# A nanobody meets an anti-sigma factor antagonist

Let's begin with the surface our nanobody covers on its target, an anti-sigma factor antagonist from Actinoplanes. On one side, helices and a loop phenylalanine form a hydrophobic patch. On the other, loops present an arginine among acidic residues.

Here is the target: MSEQYLSVSVEQVAPAVTVLTPIGEIDRDSSPALAEAAEPPLDADGCRLIVDLSGVTFCDSAGINLLFRLHRRVAARGGAVSVAGARGIVLQALTVINMSRMLSMHPTLDEAVREATA

And here is the starting nanobody: QVQLVESGGGSVQPGGSLRLSCVVSGYTFSIDAVGWFRQVPGKGLEWVSGIDLRYGITYYADSVKGRFTISQDNAKNTVYLQMNSLKPEDTAMYYCAADEEVGLRPEKYEYWGKGTQVTVSS

A model of the two together, with the target as the first chain:
């Protein structure tokens, strides 16, 4: 198996709608890769950034704080961050901290994209 | 120097309960996370549970979810693992480990206890 435990892909799925797809574990050591992948879309006004967590097997407080910081930054420019597809221990963690009060959460990527493009 | 001491292990019958303790002492720079790992002889370490001490975020392996509860006593630098409905497959040496952040991999943790044995058998 890979010894690197996070990879991130980026896809613009519509004007001003970008999906980040991390695969693996998000923690203090790996979260910079997610932050770096988010940088290009973050500077666009009205950017809607969707983080697809369906391939994420673990997310610690550093990853959660990163999601919050990305949302604040995007919201300051009229956009939004949402998350999709969290499951298992990741969904547990997001539920414990009541993440849905801070940003939109969707059970699936399809639902997140539909909302972002409606 | 940081030291972790586990206690609370022992022998119980299936369906029984044990509470493990992990006391963190010594010089502590940034201990903000505790994880529990277990090991059956001849196998690698298996992650069981973790807690982020700053935010109170708790994590459980699927094999123990609903049966084990991790918690902390802020005043005593102690993390507990309450183990209910124990099964023979829970038999293992249990280790606590500490670091700045919770992680699933043993190599991410800087400090380790020496372990406490849990044996579940009829």
């Amino acid at each position: 198996m890979s010894e690197q435990y996070l990879s991130v892909s980026v896809e613009q799925v519509a004007p001003a709608v970008t999906v980040l797809t991390p695969i693996g574990e998000i923690d203090r050591d790996s979260s910079p890769a997610l932050a770096e992948a988010a940088e290009p879309p973050l500077d666009a006004d009205g950017c809607r950034l969707i983080v697809d967590l369906s391939g994420v097997t673990f997310c610690d407080s550093a990853g959660i704080n990163l999601l919050f910081r990305l949302h604040r930054r995007v919201a300051a420019r009229g956009g939004a961050v949402s998350v999709a597809g969290a499951r298992g221990i990741v969904l547990q963690a997001l539920t414990v901290i009541n993440m849905s009060r801070m940003l939109s959460m969707h059970p699936t990527l399809d639902e997140a994209v539909r909302e972002a493009t409606a | 120097q940081v030291q972790l001491v586990e206690s609370g292990g022992g022998s119980v019958q299936p369906g029984g309960s044990l509470r493990l303790s992990c006391v963190v002492s010594g010089y502590t720079f940034s201990i903000d996370a505790v994880g529990w790992f277990r090991q059956v002889p001849g196998k690698g370490l298996e992650w069981v549970s973790g807690i982020d001490l700053r935010y109170g975020i708790t994590y459980y392996a699927d094999s123990v979810k609903g049966r084990f509860t991790i918690s902390q006593d802020n005043a005593k630098n102690t993390v507990y693992l309450q183990m209910n409905s124990l099964k023979p497959e829970d038999t293992a040496m249990y280790y606590c480990a500490a670091d700045e952040e919770v992680g699933l991999r043993p190599e991410k943790y800087e400090y380790w206890g020496k372990g406490t044995q849990v044996t579940v058998s009829s």

Numbering runs sequentially along each chain, without an antibody scheme. Every structure and outcome here comes from computation, not measurement. Each round mutates the best design so far, which we call the reference, and only improvements carry forward.

## 1. p.Asp52Tyr

The thing to know about p.Asp52Tyr is that it weakens predicted binding. Asp52, in the binder's CDR2, hydrogen-bonds to target Ser61. With tyrosine there, the nanobody cannot be placed reliably, perhaps because the ring crowds a short polar contact.

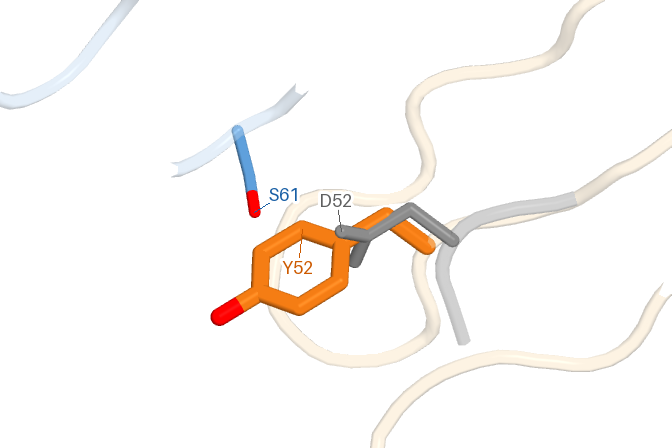
Here is p.Asp52Tyr beside target Ser61, with the old side chain gray, the new one orange and the target blue. Each close-up shows one of several predicted models, with close polar atoms joined by dashes; the text goes by what most predictions agree on, which may be fewer bonds.

## 2. p.Gly56Phe + p.Ile57Tyr + p.Arg105Tyr

For p.Gly56Phe + p.Ile57Tyr + p.Arg105Tyr, the prediction is weaker binding than the reference. Binder Gly56 grazes target Val96, Ile57 rests against target Ser61, Ala93 and Ile97, and Arg105 pairs with target Glu25. The variant has no dependable pose, and we cannot blame any one ring.

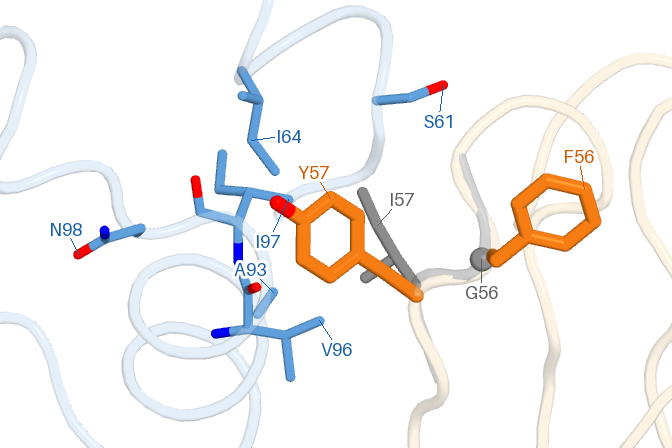
Overlaid on the earlier pose, p.Gly56Phe + p.Ile57Tyr appear near target Ser61, Ala93, Val96 and Ile97.

## 3. p.Asp99Gly

If the binder undergoes p.Asp99Gly, its complex is predicted to form more readily. Asp99, in CDR3, only brushes target Arg28, and glycine makes no consistent contact. Meanwhile, binder Glu101 now lies near the like charges of target Asp27 and Asp29. These contacts don't explain the gain, though added loop flexibility might. This becomes the reference.

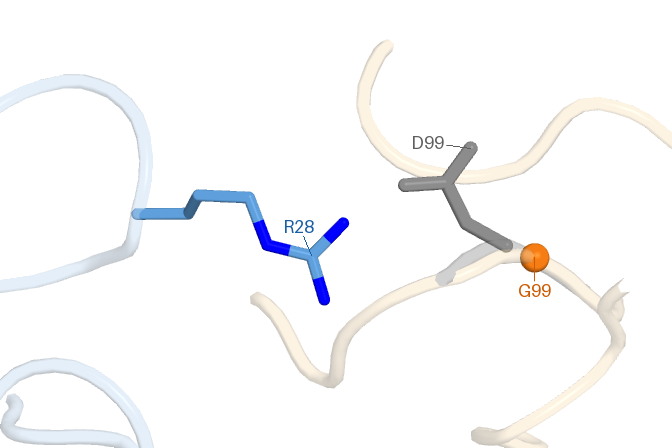
We see p.Asp99Gly beside target Arg28.

## 4. p.Tyr55Met

The thing to know about p.Tyr55Met is that it leaves predicted binding about the same. Both side chains at this CDR2 position lean on target Ser61, suggesting that a ring is optional. We keep tyrosine.

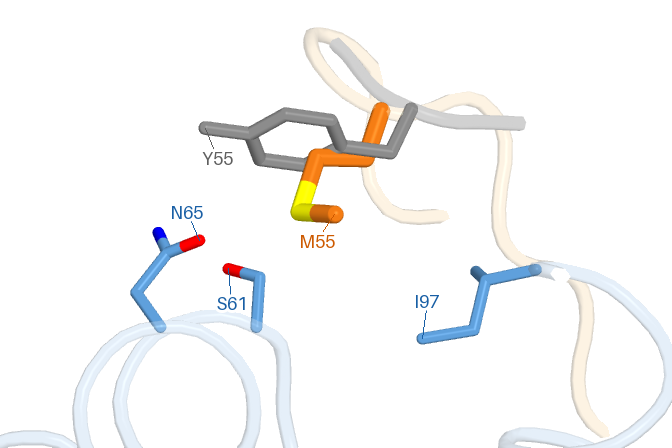
This is p.Tyr55Met with target Ser61, Asn65 and Ile97.

## 5. p.Glu101Lys

For p.Glu101Lys, the computed call is much weaker binding. Binder Glu101 sits near target Asp27, Asp29 and Asp60, so a positive charge looks attractive. But glutamate also lies against target Arg28 and hydrogen-bonds to its backbone. Lysine gives no trustworthy arrangement, possibly because that arginine repels it.

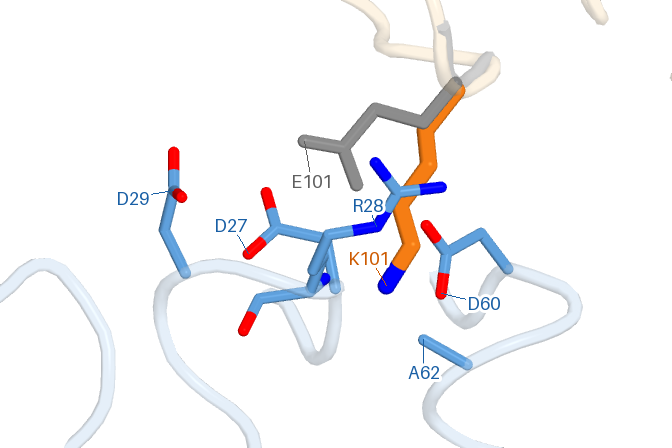
Laid onto the earlier pose, p.Glu101Lys appears with target Asp27, Arg28, Asp29 and Asp60.

## 6. p.Tyr55Asn

If the binder takes p.Tyr55Asn, its complex is expected to form far less readily. Tyrosine rests on target Ser61, whereas asparagine leaves the docking uncertain. Since methionine is tolerated, asparagine may be too short or too polar.

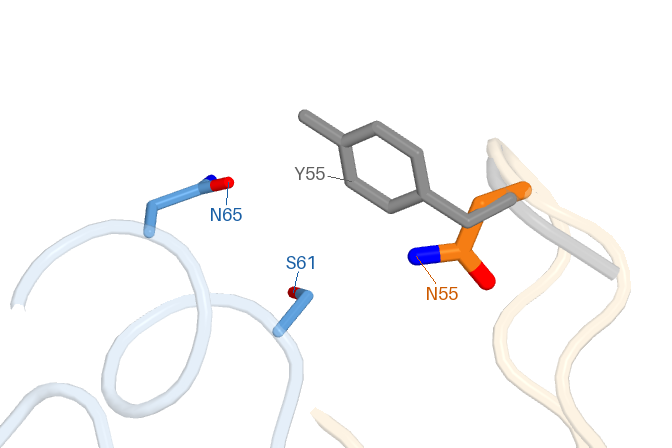
Target Ser61 and Asn65 accompany p.Tyr55Asn.

## 7. p.Leu104His

What matters about p.Leu104His is that it greatly weakens the modelled interaction. Leu104, in CDR3, nestles against target Phe58 and Ile89. Histidine yields no clear placement, and its polar ring probably suits those greasy neighbours poorly.

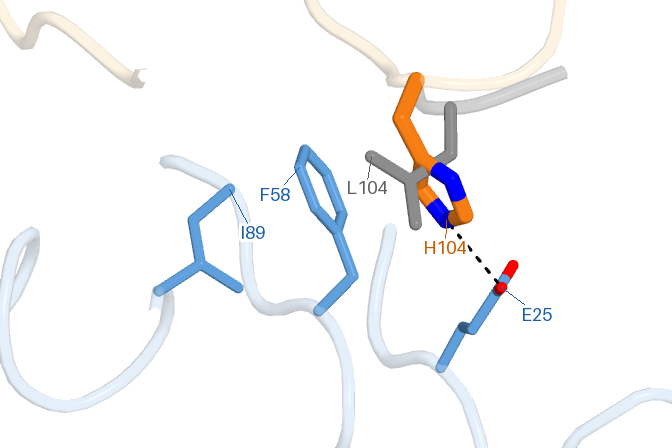
Here p.Leu104His is drawn with target Glu25, Phe58 and Ile89.

## 8. p.Ile57Trp

For p.Ile57Trp, predicted binding falls far below the reference. Isoleucine fits against target Ser61, Ala93 and Ile97, all on helices. With tryptophan the pose is unresolved, and a likely reason is too little room for its double ring.

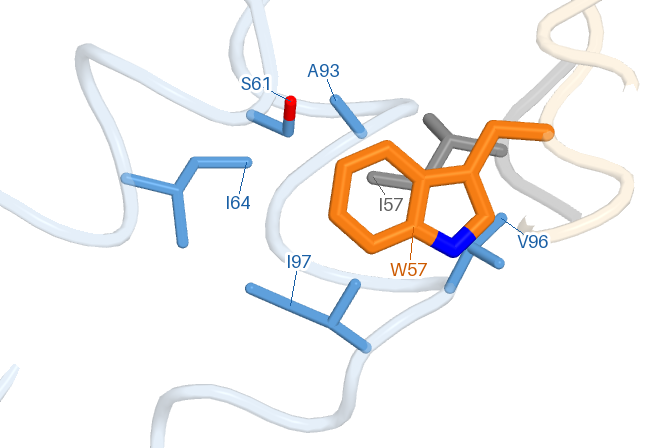
We see p.Ile57Trp among target Ser61, Ile64, Ala93, Val96 and Ile97.

## 9. p.Gly56Ile + p.Ile57Val + p.Glu101Arg

If the binder undergoes p.Gly56Ile + p.Ile57Val + p.Glu101Arg, its complex is predicted to form far less readily. These mutations add bulk near target Val96, trim the side chain facing target Ala93 and Ile97, and put positive charge by target Arg28. No reliable pose emerges. The charge reversal echoes round 5, but its share is unknown.

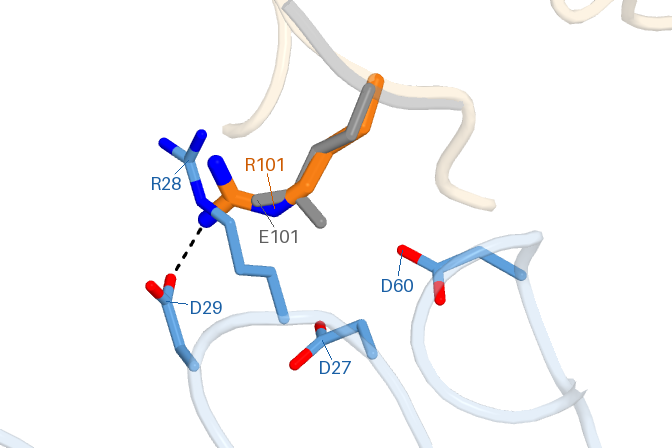
This view shows p.Glu101Arg with target Asp27, Arg28, Asp29 and Asp60.

## 10. p.Asp52Tyr + p.Arg54Gly + p.Tyr55Asn

The thing to know about p.Asp52Tyr + p.Arg54Gly + p.Tyr55Asn is that it sharply weakens predicted binding. All three original residues meet target Ser61, binder Arg54 only faintly, and the new contacts cannot be trusted. The other two mutations each hurt alone, so we learn little about position 54.

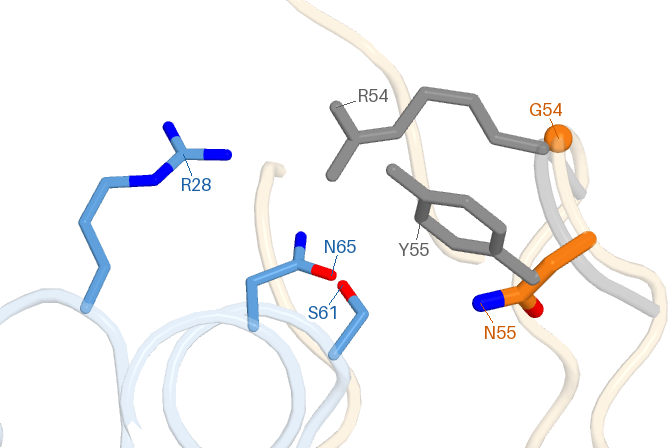
Superposed on the earlier pose, p.Arg54Gly + p.Tyr55Asn appear with target Arg28, Ser61 and Asn65.

## 11. p.Arg105Leu

For p.Arg105Leu, the computed verdict is much weaker binding. Arg105, in CDR3, lies against target Tyr5 and forms a salt bridge with target Glu25. Leucine cannot supply that charge, which may be why the variant finds no convincing orientation.

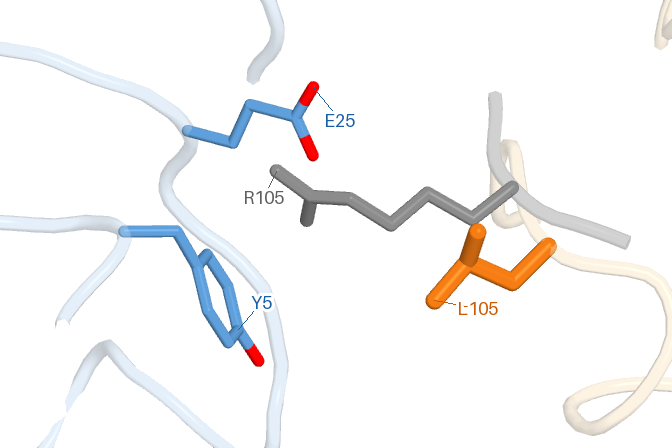
Here is p.Arg105Leu beside target Tyr5 and Glu25.

## 12. p.Glu101Tyr

If the binder takes p.Glu101Tyr, its complex is predicted to form far more readily. Glutamate's hydrogen bond to the backbone of target Arg28 goes, but so does its negative charge among the target's aspartates. Tyrosine settles against target Arg28, Asp60 and Ala62. A broad, neutral ring plausibly suits this mixed-charge patch better than either glutamate or lysine. The mutation joins p.Asp99Gly in the reference.

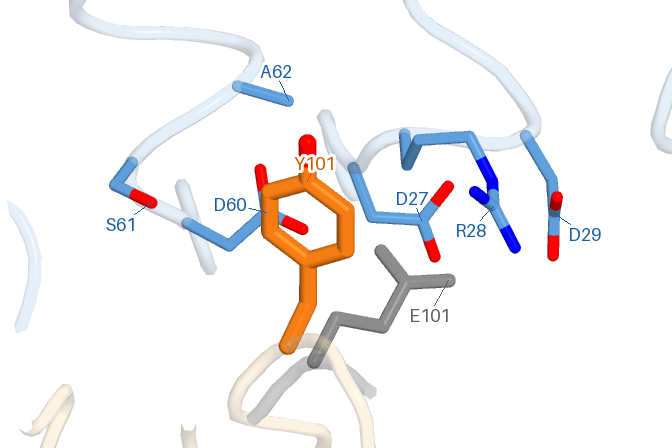
We see p.Glu101Tyr with target Asp27, Arg28, Asp29, Asp60 and Ala62.

## 13. p.Gly56Ser + p.Ile57Leu + p.Gly103Asn

The thing to know about p.Gly56Ser + p.Ile57Leu + p.Gly103Asn is that it strengthens the predicted interaction. Binder Ser56, like glycine, hardly reaches target Val96. Leu57 keeps contact with target Ala93 and Ile97 and adds Val96. Where binder Gly103 just skims target Phe58, Asn103 hydrogen-bonds to target Asp27, although binder Lys108 loses its salt bridge to that aspartate. We cannot divide the credit, and all three mutations enter the reference.

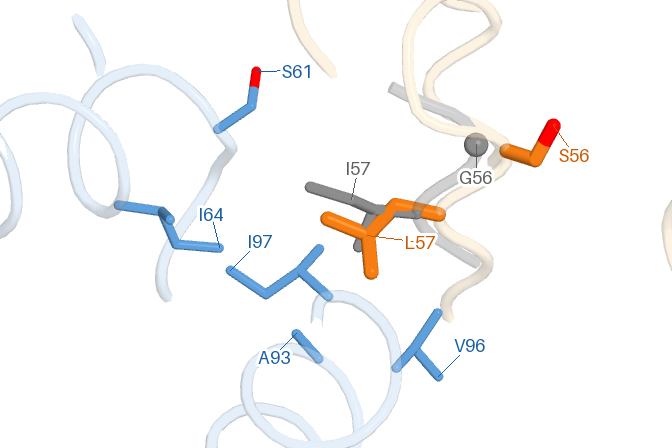
This is p.Gly56Ser + p.Ile57Leu near target Ala93, Val96 and Ile97.

## 14. p.Asp52Asn + p.Tyr101Leu + p.Leu104Val

For p.Asp52Asn + p.Tyr101Leu + p.Leu104Val, modelled binding is far weaker than the reference. We neutralize a hydrogen-bond partner of target Ser61, remove the ring against target Arg28 and Asp60, and shorten the side chain on target Phe58. The resulting geometry is uncertain, and any of these could be responsible.

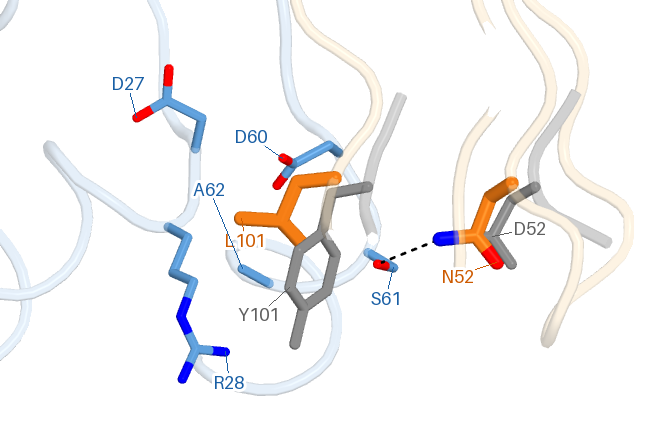
Target Arg28, Asp60, Ser61 and Ala62 accompany p.Asp52Asn + p.Tyr101Leu.

## 15. p.Asp52Thr

If the binder undergoes p.Asp52Thr, its complex is expected to form much less readily. Threonine can hydrogen-bond in principle, yet it gives no dependable pose. The link to target Ser61 may need aspartate's reach or charge.

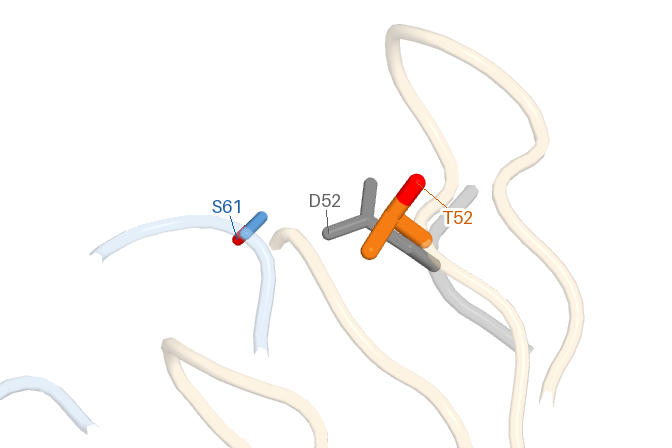
Here p.Asp52Thr is drawn beside target Ser61.

## 16. p.Asn103Asp

What matters about p.Asn103Asp is that it greatly weakens predicted binding. The binder's asparagine hydrogen-bonds to target Asp27, while aspartate leaves the complex poorly defined. The shapes are similar, so the likely trouble is trading a hydrogen-bond donor for a negative charge beside another.

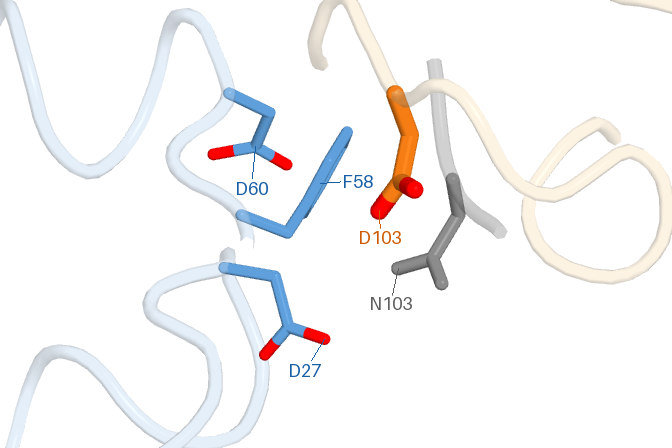
We see p.Asn103Asp with target Asp27, Phe58 and Asp60.

## 17. p.Asp52Tyr

For p.Asp52Tyr, now on the updated reference, the prediction is much weaker binding. Aspartate still hydrogen-bonds to target Ser61, and tyrosine again prevents reliable placement. The gains elsewhere apparently cannot compensate.

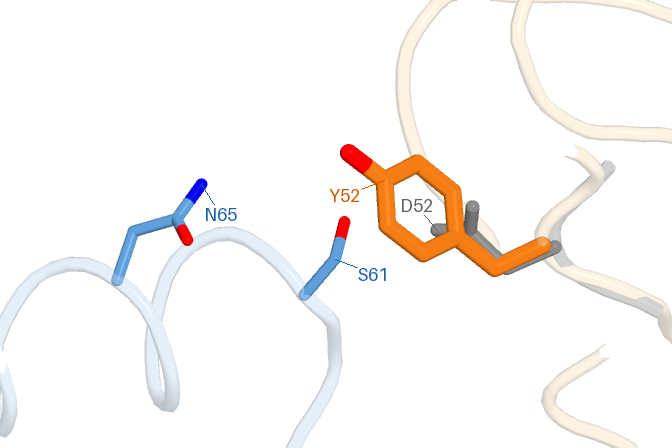
This view shows p.Asp52Tyr with target Ser61 and Asn65.

## 18. p.Tyr55Phe

If the binder takes p.Tyr55Phe, its complex is predicted to form about as readily. In this reference, tyrosine touches target Ser61 and hydrogen-bonds to target Asn65. Phenylalanine keeps the packing without the bond, suggesting that the hydroxyl adds little. The reference stays as it is.

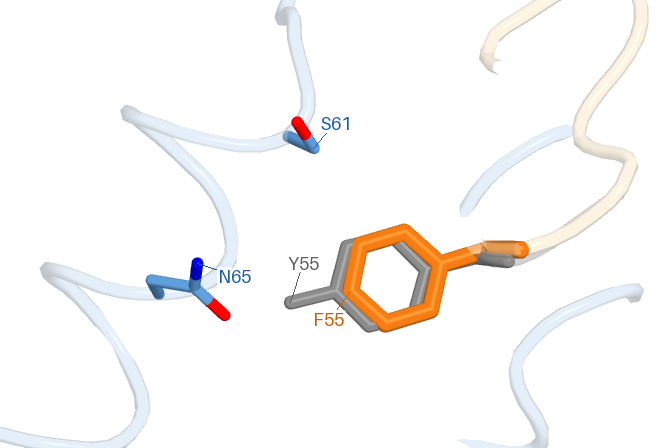
Here is p.Tyr55Phe beside target Ser61 and Asn65.

## What this target wants

The best design comes from round 13 and carries p.Gly56Ser + p.Ile57Leu + p.Asp99Gly + p.Glu101Tyr + p.Gly103Asn. Its interface is confidently modelled, and its predicted binding is far better than at the start.

Its sequence is: QVQLVESGGGSVQPGGSLRLSCVVSGYTFSIDAVGWFRQVPGKGLEWVSGIDLRYSLTYYADSVKGRFTISQDNAKNTVYLQMNSLKPEDTAMYYCAAGEYVNLRPEKYEYWGKGTQVTVSS

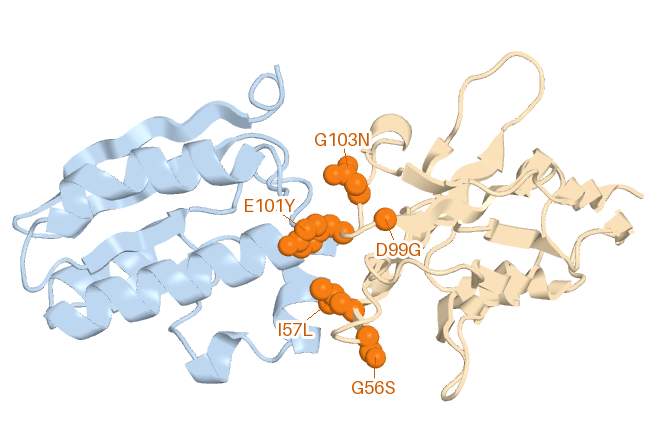
The whole final complex shows the target in pale blue and the binder in pale orange, with side chains that differ from the start as orange spheres.

So what do the predictions favor? In CDR2, they favor aspartate at 52 for target Ser61, and a sizeable, largely nonpolar side chain at 55, whether tyrosine, phenylalanine or methionine. At 57, leucine or isoleucine fits against target Ala93 and Ile97. Binder Tyr59 and Val102 cover target Phe58, and binder Glu100 pairs with target Arg28, though no round tests these three.

In CDR3, the predictions favor glycine at 99 and, most clearly, tyrosine at 101 against target Arg28 and Asp60. They also favor a neutral hydrogen-bond donor at 103 for target Asp27, leucine at 104 on target Phe58, and arginine at 105 for target Glu25.

They argue against tyrosine or threonine at 52, asparagine at 55, tryptophan at 57, a charge of either sign at 101, an acid at 103, histidine at 104, and leucine in place of the positive charge at 105.